# Reshaping a helical minibinder against an Eco47II family endonuclease

A phenylalanine on the target's N-terminal helix presents its aromatic ring to the binder, alongside a nonpolar stretch of a later helix and a loop bearing two prolines. The target is a bacterial restriction endonuclease of the Eco47II family, and the binder is a 73-residue, three-helix miniprotein.

Target sequence: MQNHIGTFHQNVLGAVAGWHNLGTGSVVDLVNPERKLIAEVKNKYNTISGGKLAELYGTLERLVMPKASDYKDYTAYYVSIIPRRPERYERPFTPSDKEKGARCPRNELIREIDGSSFYELVTGDPNALQSLYAALPTVIQVVVGSLQQMRDADLLKQYFAAAFG

Starting binder: MSRRERRLLVEAAVALLESQIELAEAGRLPPEEKRAYIEIADEVERDPSDDPDVREVAEALKKLKRAILRRSR

The two are predicted to dock like this:
């Protein structure tokens, strides 16, 4: 049994107070009603082909703009856990729209964000994603039985326990 | 450590290793981490295990080592 990398991040982030992982069949991956936020999480910048990014923009627009939508006036995030460039960003999402020969319009409610910045937005910890990566060598050595339980393994167990149980 | 806790750690390790593979393929792993992962991968390969959980982690480590070596620049 293998989970997609994006599923892992959705489970971790959806376990944070106020956040909900909406699961399969939902129009977006994560919601925080109190903060009026929704998010679509992809593992990296090229998970969605360039032609499909304008479709994603349209989906997000239909969620946050219509009066009849449950998510009217929410801020929608397109999250790339591994962004195209090794930089932090949070800005309007303006992908190219091939059918219109122009970029999708700027909308303050429709944003793109990298994984490190989104983890900070969700958790309040600017180093949250980095800390998960930093714990990994210790967790590997614990699993293979070559090392005593250490603090980094406990940190990772904390995140997983919060997410699953 | 309970069996359930161990299984959770294995699933976390594999998922995070898959993320590191993508960073390695993009040339974005720091040099110190590259060296550490190769060393761990080599050590695990020298003492193969019959434990399916260990083998699952070992396979992800092997893929990471390959990605690091292909992108050495």
């Amino acid at each position: 049994m293998q989970n997609h990398i994006g599923t892992f991040h959705q489970n971790v982030l959806g376990a944070v107070a106020g956040w909900h992982n909406l699961g399969t069949g939902s129009v977006v991956d994560l919601v925080n009603p109190e903060r009026k936020l929704i998010a679509e999480v992809k593992n990296k910048y090229n998970t969605i082909s360039g032609g499909k990014l304008a479709e994603l923009y349209g989906t997000l627009e239909r969620l946050v703009m219509p009066k009849a939508s449950d998510y009217k006036d929410y801020t929608a995030y397109y999250v790339s856990i591994i962004p195209r460039r090794p930089e932090r960003y949070e800005r309007p999402f303006t992908p190219s729209d091939k059918e219109k020969g122009a970029r999708c319009p700027r909308n303050e409610l429709i944003r793109e964000i990298d994984g490190s910045s989104f983890y900070e937005l969700v958790t309040g910890d600017p180093n949250a994603l980095q800390s998960l990566y930093a714990a990994l060598p210790t967790v590997i050595q614990v699993v293979v039985g070559s090392l005593q339980q250490m603090r980094d393994a406990d940190l990772l167990k904390q995140y997983f326990a919060a997410a699953f149980g | 450590m309970s069996r359930r806790e161990r299984r959770l750690l294995v699933e976390a390790a594999v998922a995070l290793l898959e993320s590191q593979i993508e960073l390695a393929e993009a040339g974005r792993l720091p040099p110190e981490e590259k060296r550490a992962y190769i060393e761990i991968a080599d050590e695990v390969e020298r003492d193969p295990s019959d434990d399916p959980d260990v083998r699952e982690v070992a396979e992800a480590l092997k893929k990471l080592k390959r990605a690091i070596l292909r992108r050495s620049r």

All structures here were computed, and the effect of each change was inferred from those predictions rather than measured.

That phenylalanine, target F8, initially lay against binder L16. Binder helices 1 and 2 covered target L136, P137, I140 and V143, while R28, in the loop between them, reached target residues 82–86. Every replacement below was made in the binder, and each round was compared with the current lead, beginning with the starting design.

## Helix 1 and its neighbors

In round 1, A12F/A15L/Y37I/L61V was predicted to be strongly deleterious. It enlarged two alanines, one beside target F8, and shrank side chains near target P137 and I140. No reliable binding mode emerged, so the loss could not be traced to one replacement.

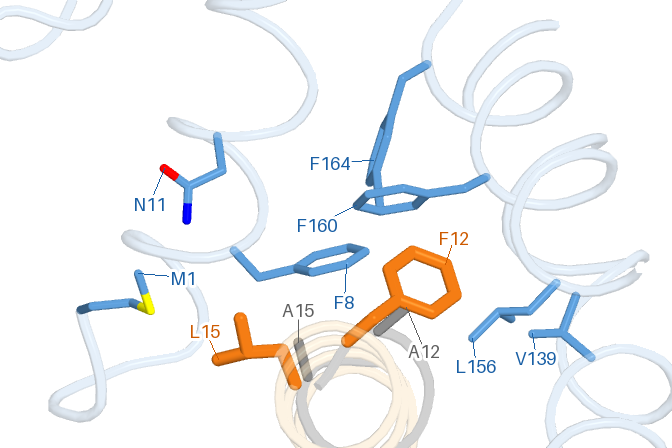
A12F and A15L near target F8 and N11, with old side chains in gray, new ones in orange and target residues in blue. These views use one predicted model apiece and draw its polar contacts as dashes; some don't hold up in repeat predictions, and the text doesn't count them.

Round 2's L9Y/A15G/L23F/I40V was predicted to be deleterious. The binder shifted: Y9 only grazed target V143, which leucine had covered, while V40 kept target P137 and added Q141. New contacts elsewhere, with target A134 and V144, were not enough to compensate.

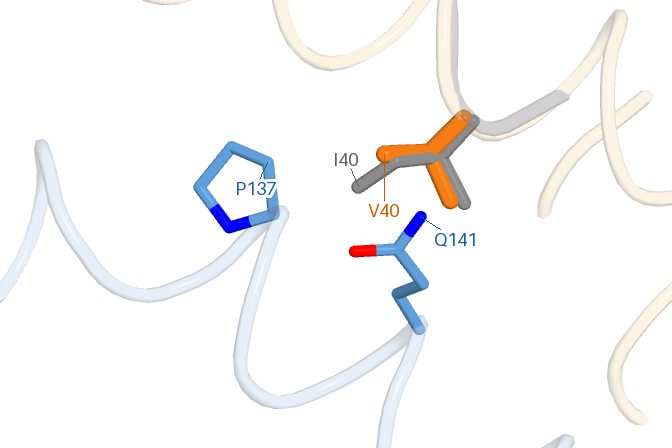
I40V beside target P137 and Q141, with the old binder superimposed on the new pose.

For L16Y/Q20M/R28M/I40L in round 3, the prediction was strongly deleterious, and the binder's placement became uncertain. Crowding at target F8 and L136 was one possible cause. Another was that methionine could not reproduce R28's hydrogen bonds to the target backbone.

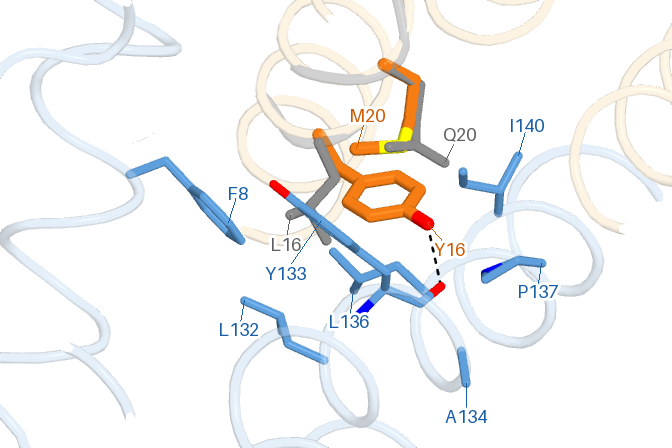
L16Y and Q20M near target F8, Y133 and L136.

E18Q, in round 4, was predicted to be neutral and was not kept. Glutamine rested against target I5 as glutamate had, suggesting that this contact did not need the charge. A few additions elsewhere, including a hydrogen bond from binder S19 to target Y133, brought no net gain.

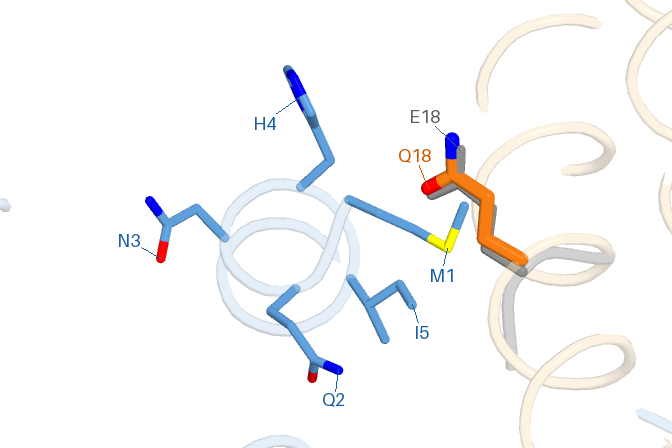
E18Q beside target H4 and I5.

Round 5 combined M1A/E11L/L23F/L61K, with a strongly deleterious predicted effect and no dependable model of the complex. Binder M1 and E11 had made no consistent target contact. The other replacements put a ring beside target I82 and Y133 and a charge near nonpolar target I140, either of which might have fitted poorly.

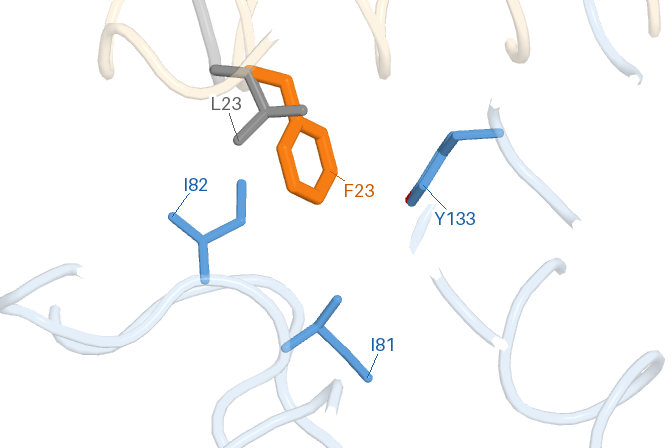
L23F near target I82 and Y133.

L9G/E22Y/V44A/L61Y was likewise predicted to be strongly deleterious in round 6. Glycine removed the side chain covering target V143, and tyrosine displaced the glutamate that had hydrogen-bonded to target N43. The binder could not be positioned with confidence, leaving individual effects unresolved.

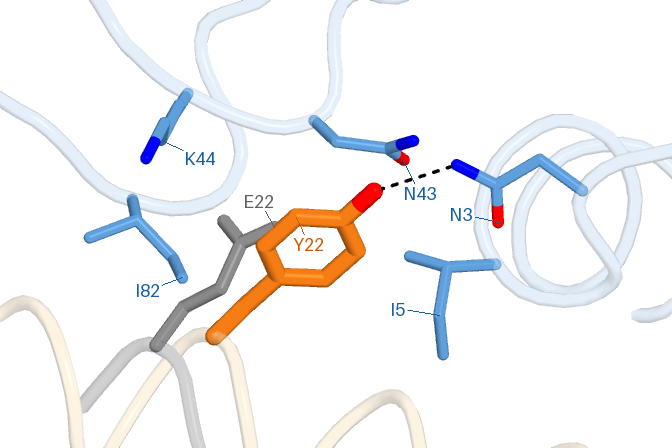
E22Y near target N43 and K44.

## The surfaces around target V143 and F8

Round 7 made the single replacement L9I, which was predicted to be strongly beneficial. Isoleucine retained target V143 and also reached L156, while binder E22 gained contact with target K44. Isoleucine has leucine's size but branches closer to the backbone, so a better fit to this nonpolar patch was the likely explanation. The variant became the current lead.

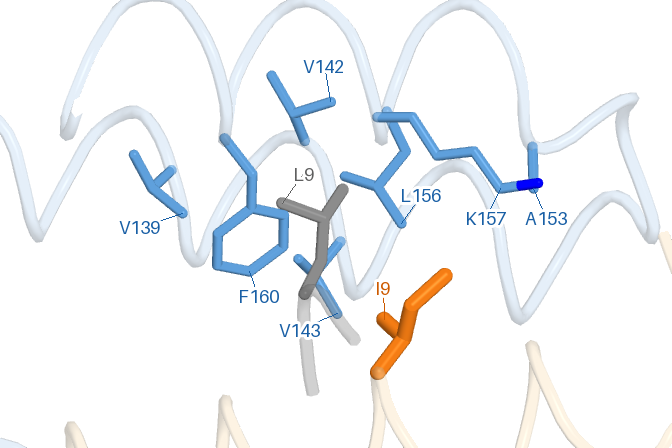
L9I among target V139, V143, L156 and F160.

A15S followed in round 8 and was predicted to be beneficial. Alanine had only brushed target H4 and F8, whereas serine hydrogen-bonded to the backbone of F8. Its hydroxyl apparently supplied a polar partner with little added bulk. Although contacts with target I5 and R85 were lost elsewhere, S15 joined I9 in the current lead.

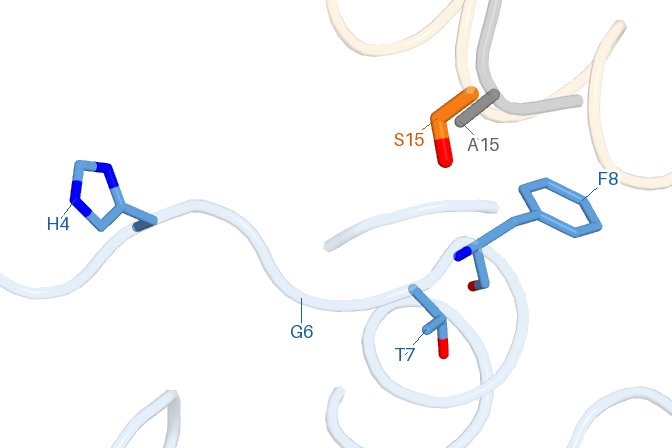
A15S beside target H4, T7 and F8.

## The target loops and the middle of helix 1

The prediction for E22D in round 9 was neutral. The shorter aspartate kept the hydrogen bond to target N43 and formed a salt bridge with K44, but lost its packing against N43. These effects may have canceled, and the current lead retained glutamate.

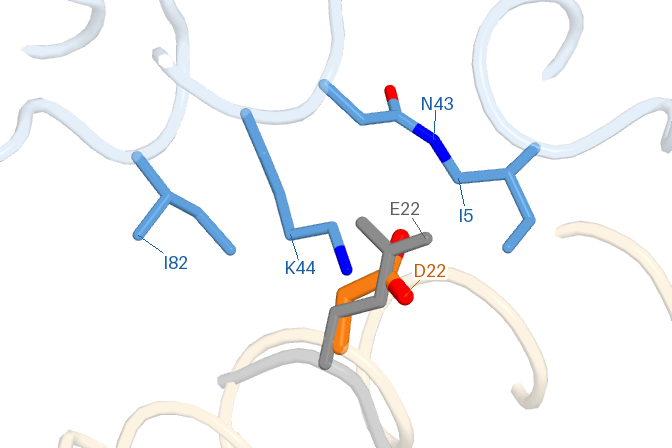
E22D next to target N43 and K44.

Round 10's R28L was predicted to be deleterious. Arginine had hydrogen-bonded to the backbone of target P83 and R84 while lying against P86. Leucine, shorter and without a side-chain donor, managed only a glancing contact with target I82.

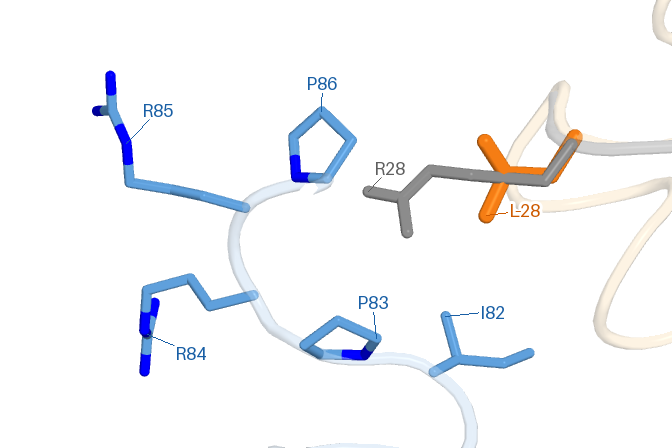
R28L beside the target loop from I82 to P86.

In round 11, L16V was also predicted to be deleterious. Valine touched the same target residues as leucine, F8, L136 and I140, so the contacts did not explain the loss. Its branching near the backbone, which suits helices poorly, may have contributed.

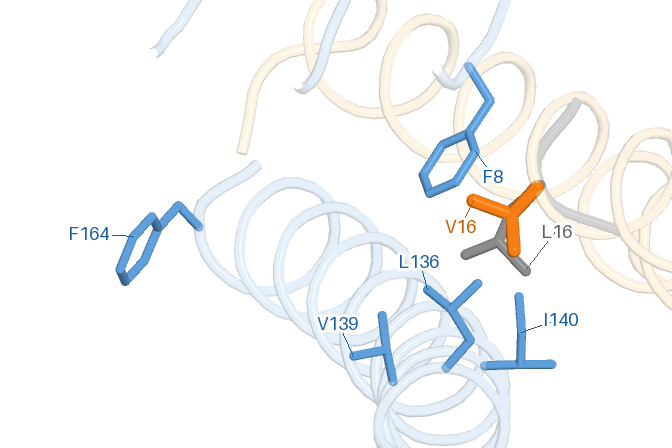
L16V among target F8, L136 and I140.

A strongly deleterious effect was predicted for E5H/E25K/R28Y/A36F in round 12, which yielded no trustworthy arrangement of the two proteins. It removed the loop-binding arginine and put a large ring where alanine had met target P137. Both were plausible liabilities, but this round could not separate them.

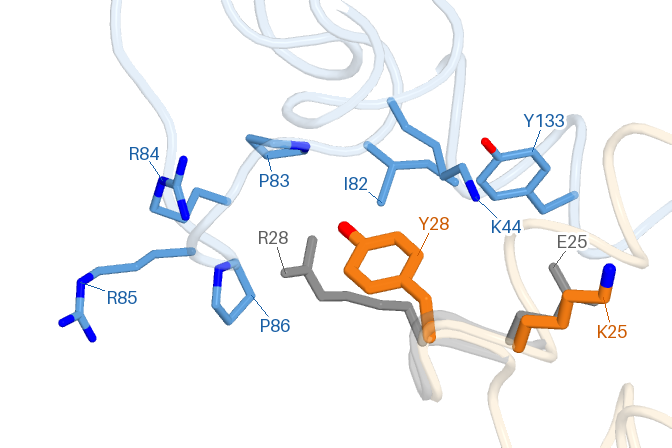
R28Y and E25K near target K44 and I82–P86, with the variant superimposed on the earlier design's pose.

E11L, tested alone in round 13, was predicted to be neutral and was not adopted. Glutamate had no regular partner on the target, and leucine merely skimmed target I5. The position was probably too peripheral for a nonpolar side chain to bury much surface.

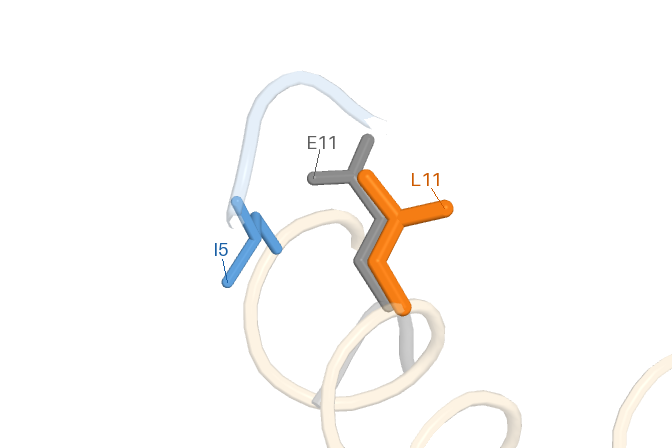
E11L near target I5.

## The long nonpolar face and its edges

Round 14's I9V/Q20E/A26L/Y37F was predicted to be strongly deleterious. V9 still met target V143, and F37 touched more of the target than tyrosine had, adding L136 and I140. However, E20 lost glutamine's contact with target Y133 and placed a charge against L136. That mismatch may have outweighed the added packing, though no variant isolated it.

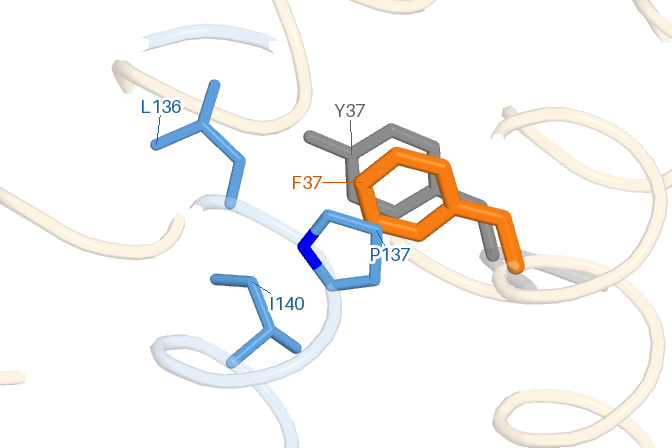
Y37F against target L136, P137 and I140.

V10T, in round 15, was predicted to be strongly deleterious. Valine had nestled against target L147, but threonine only brushed V143, and contacts with target M150, N43 and A134 weakened or disappeared. Because the two side chains are nearly the same shape, the result suggested that this spot needed a nonpolar group rather than a hydroxyl.

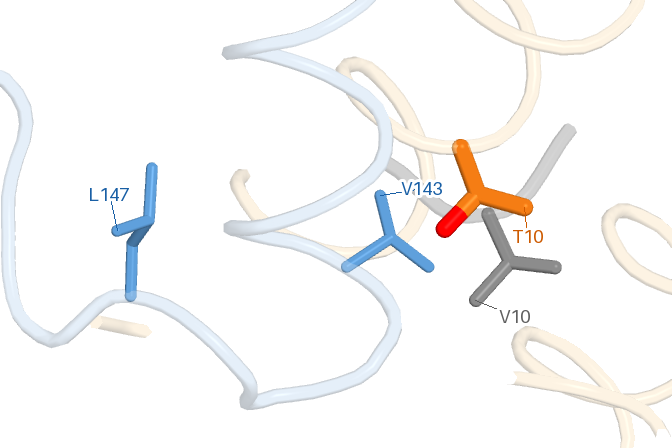
V10T near target V143 and L147.

For R28S in round 16, the predicted effect was again strongly deleterious. Serine made no lasting target contact, and a new hydrogen bond from binder E43 to target Q141 did not make up for it. Together with R28L, this implied that the target loop called for both reach and hydrogen-bond donors.

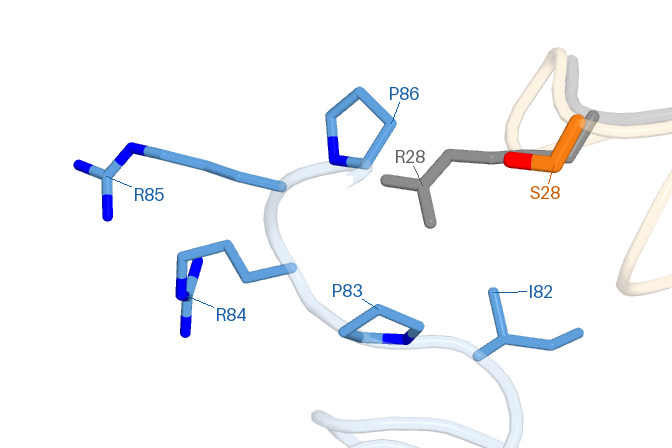
R28S beside target P83, R84 and P86.

Round 17 introduced L16D, predicted to be strongly deleterious. No credible docking geometry remained. Aspartate would have faced target F8, L136 and I140, where a carboxylate would probably shed water without finding a polar partner.

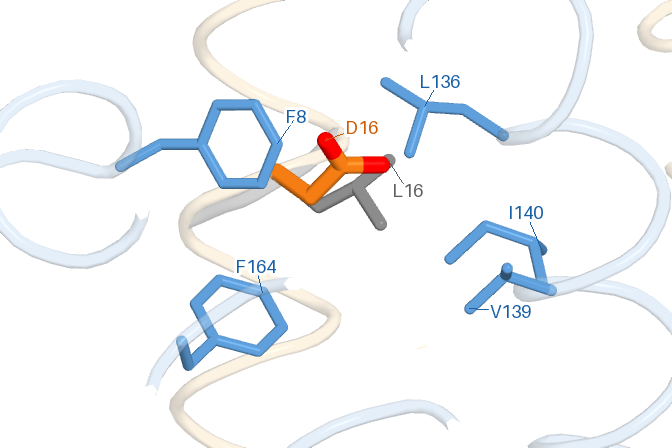
L16D near target F8, L136 and I140, with the variant superimposed on the earlier design's pose.

L8R/I9Y/E22K/E25Y gave a strongly deleterious prediction in round 18. Neither R8 nor Y25 engaged the target consistently, and Y9 made only slight contact with target V143 and L147. K22 lost the hydrogen bond to target N43 and brought a positive charge near K44. Any combination of these changes could have contributed.

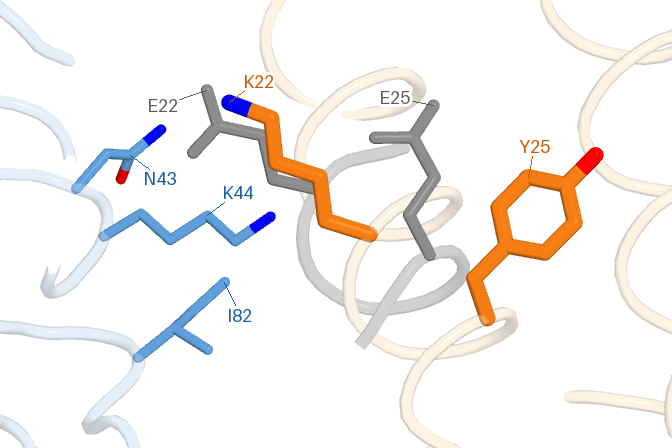
E22K and E25Y near target N43, K44 and I82.

In round 19, L8R/A12L/L16A/D47N was predicted to be beneficial, and all four replacements were kept. Binder positions 8 and 12, previously disengaged, now met target N11, R8 through a hydrogen bond and L12 through packing. A16 kept target F8 and L136 but lost I140, and N47 stayed in marginal contact with target Q148. Enlarging position 12 while shrinking 16, one helical turn away, may have redistributed bulk favorably, but no single replacement could be credited.

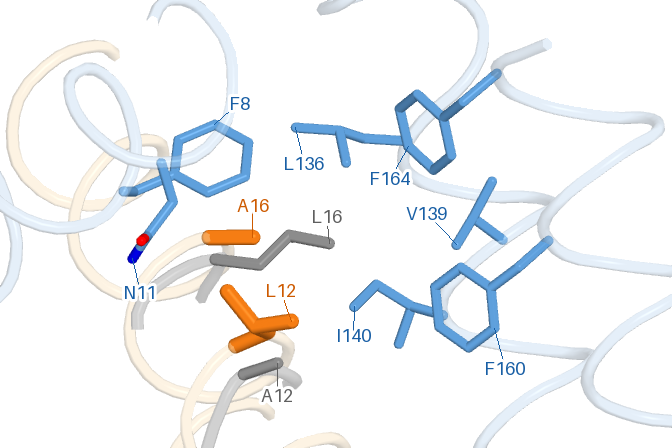
L16A and A12L near target F8, N11 and L136.

## The assembled interface

The best design overall carried L8R/L9I/A12L/A15S/L16A/D47N. It was predicted to bind much better than the starting design, with a confidently modeled interface.

Final binder: MSRRERRRIVELAVSALESQIELAEAGRLPPEEKRAYIEIADEVERNPSDDPDVREVAEALKKLKRAILRRSR

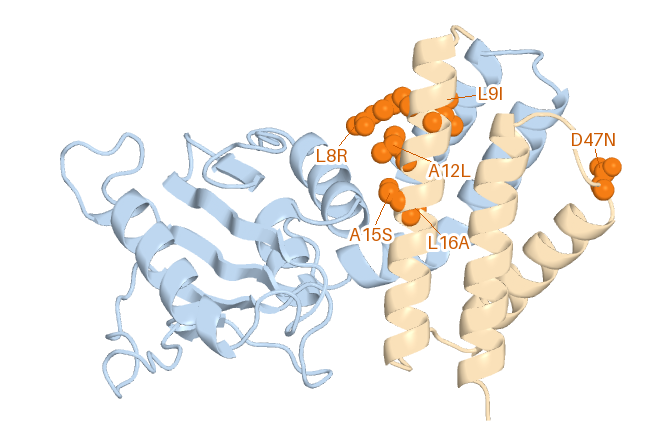
The final complex, with the target in pale blue, the binder in pale orange and side chains that differ from the start as orange spheres.

The predictions favored a close-fitting nonpolar surface along the target's 133–147 helix: isoleucine at binder position 9 against target V143, and valine at 10 against L147. Binder L17 and L61 covered target I140, and A36, Y37 and I40 surrounded P137, though none of these was tested alone. At binder position 16, facing target F8 and L136, they favored a nonpolar helix former, either leucine or, with its accompanying replacements, alanine.

Around that core, the preferred polar groups were arginine at binder position 28 for the target's P83–R84 backbone, serine at 15 beside target F8, and either acidic residue at 22 for target N43 and K44. Binder R8 and L12 engaged target N11, with support only as part of a combination.

The predictions argued against threonine at binder position 10, aspartate or valine at 16, and replacing R28 with a shorter side chain. Every variant that introduced an aromatic ring also fared worse, although each carried other replacements too.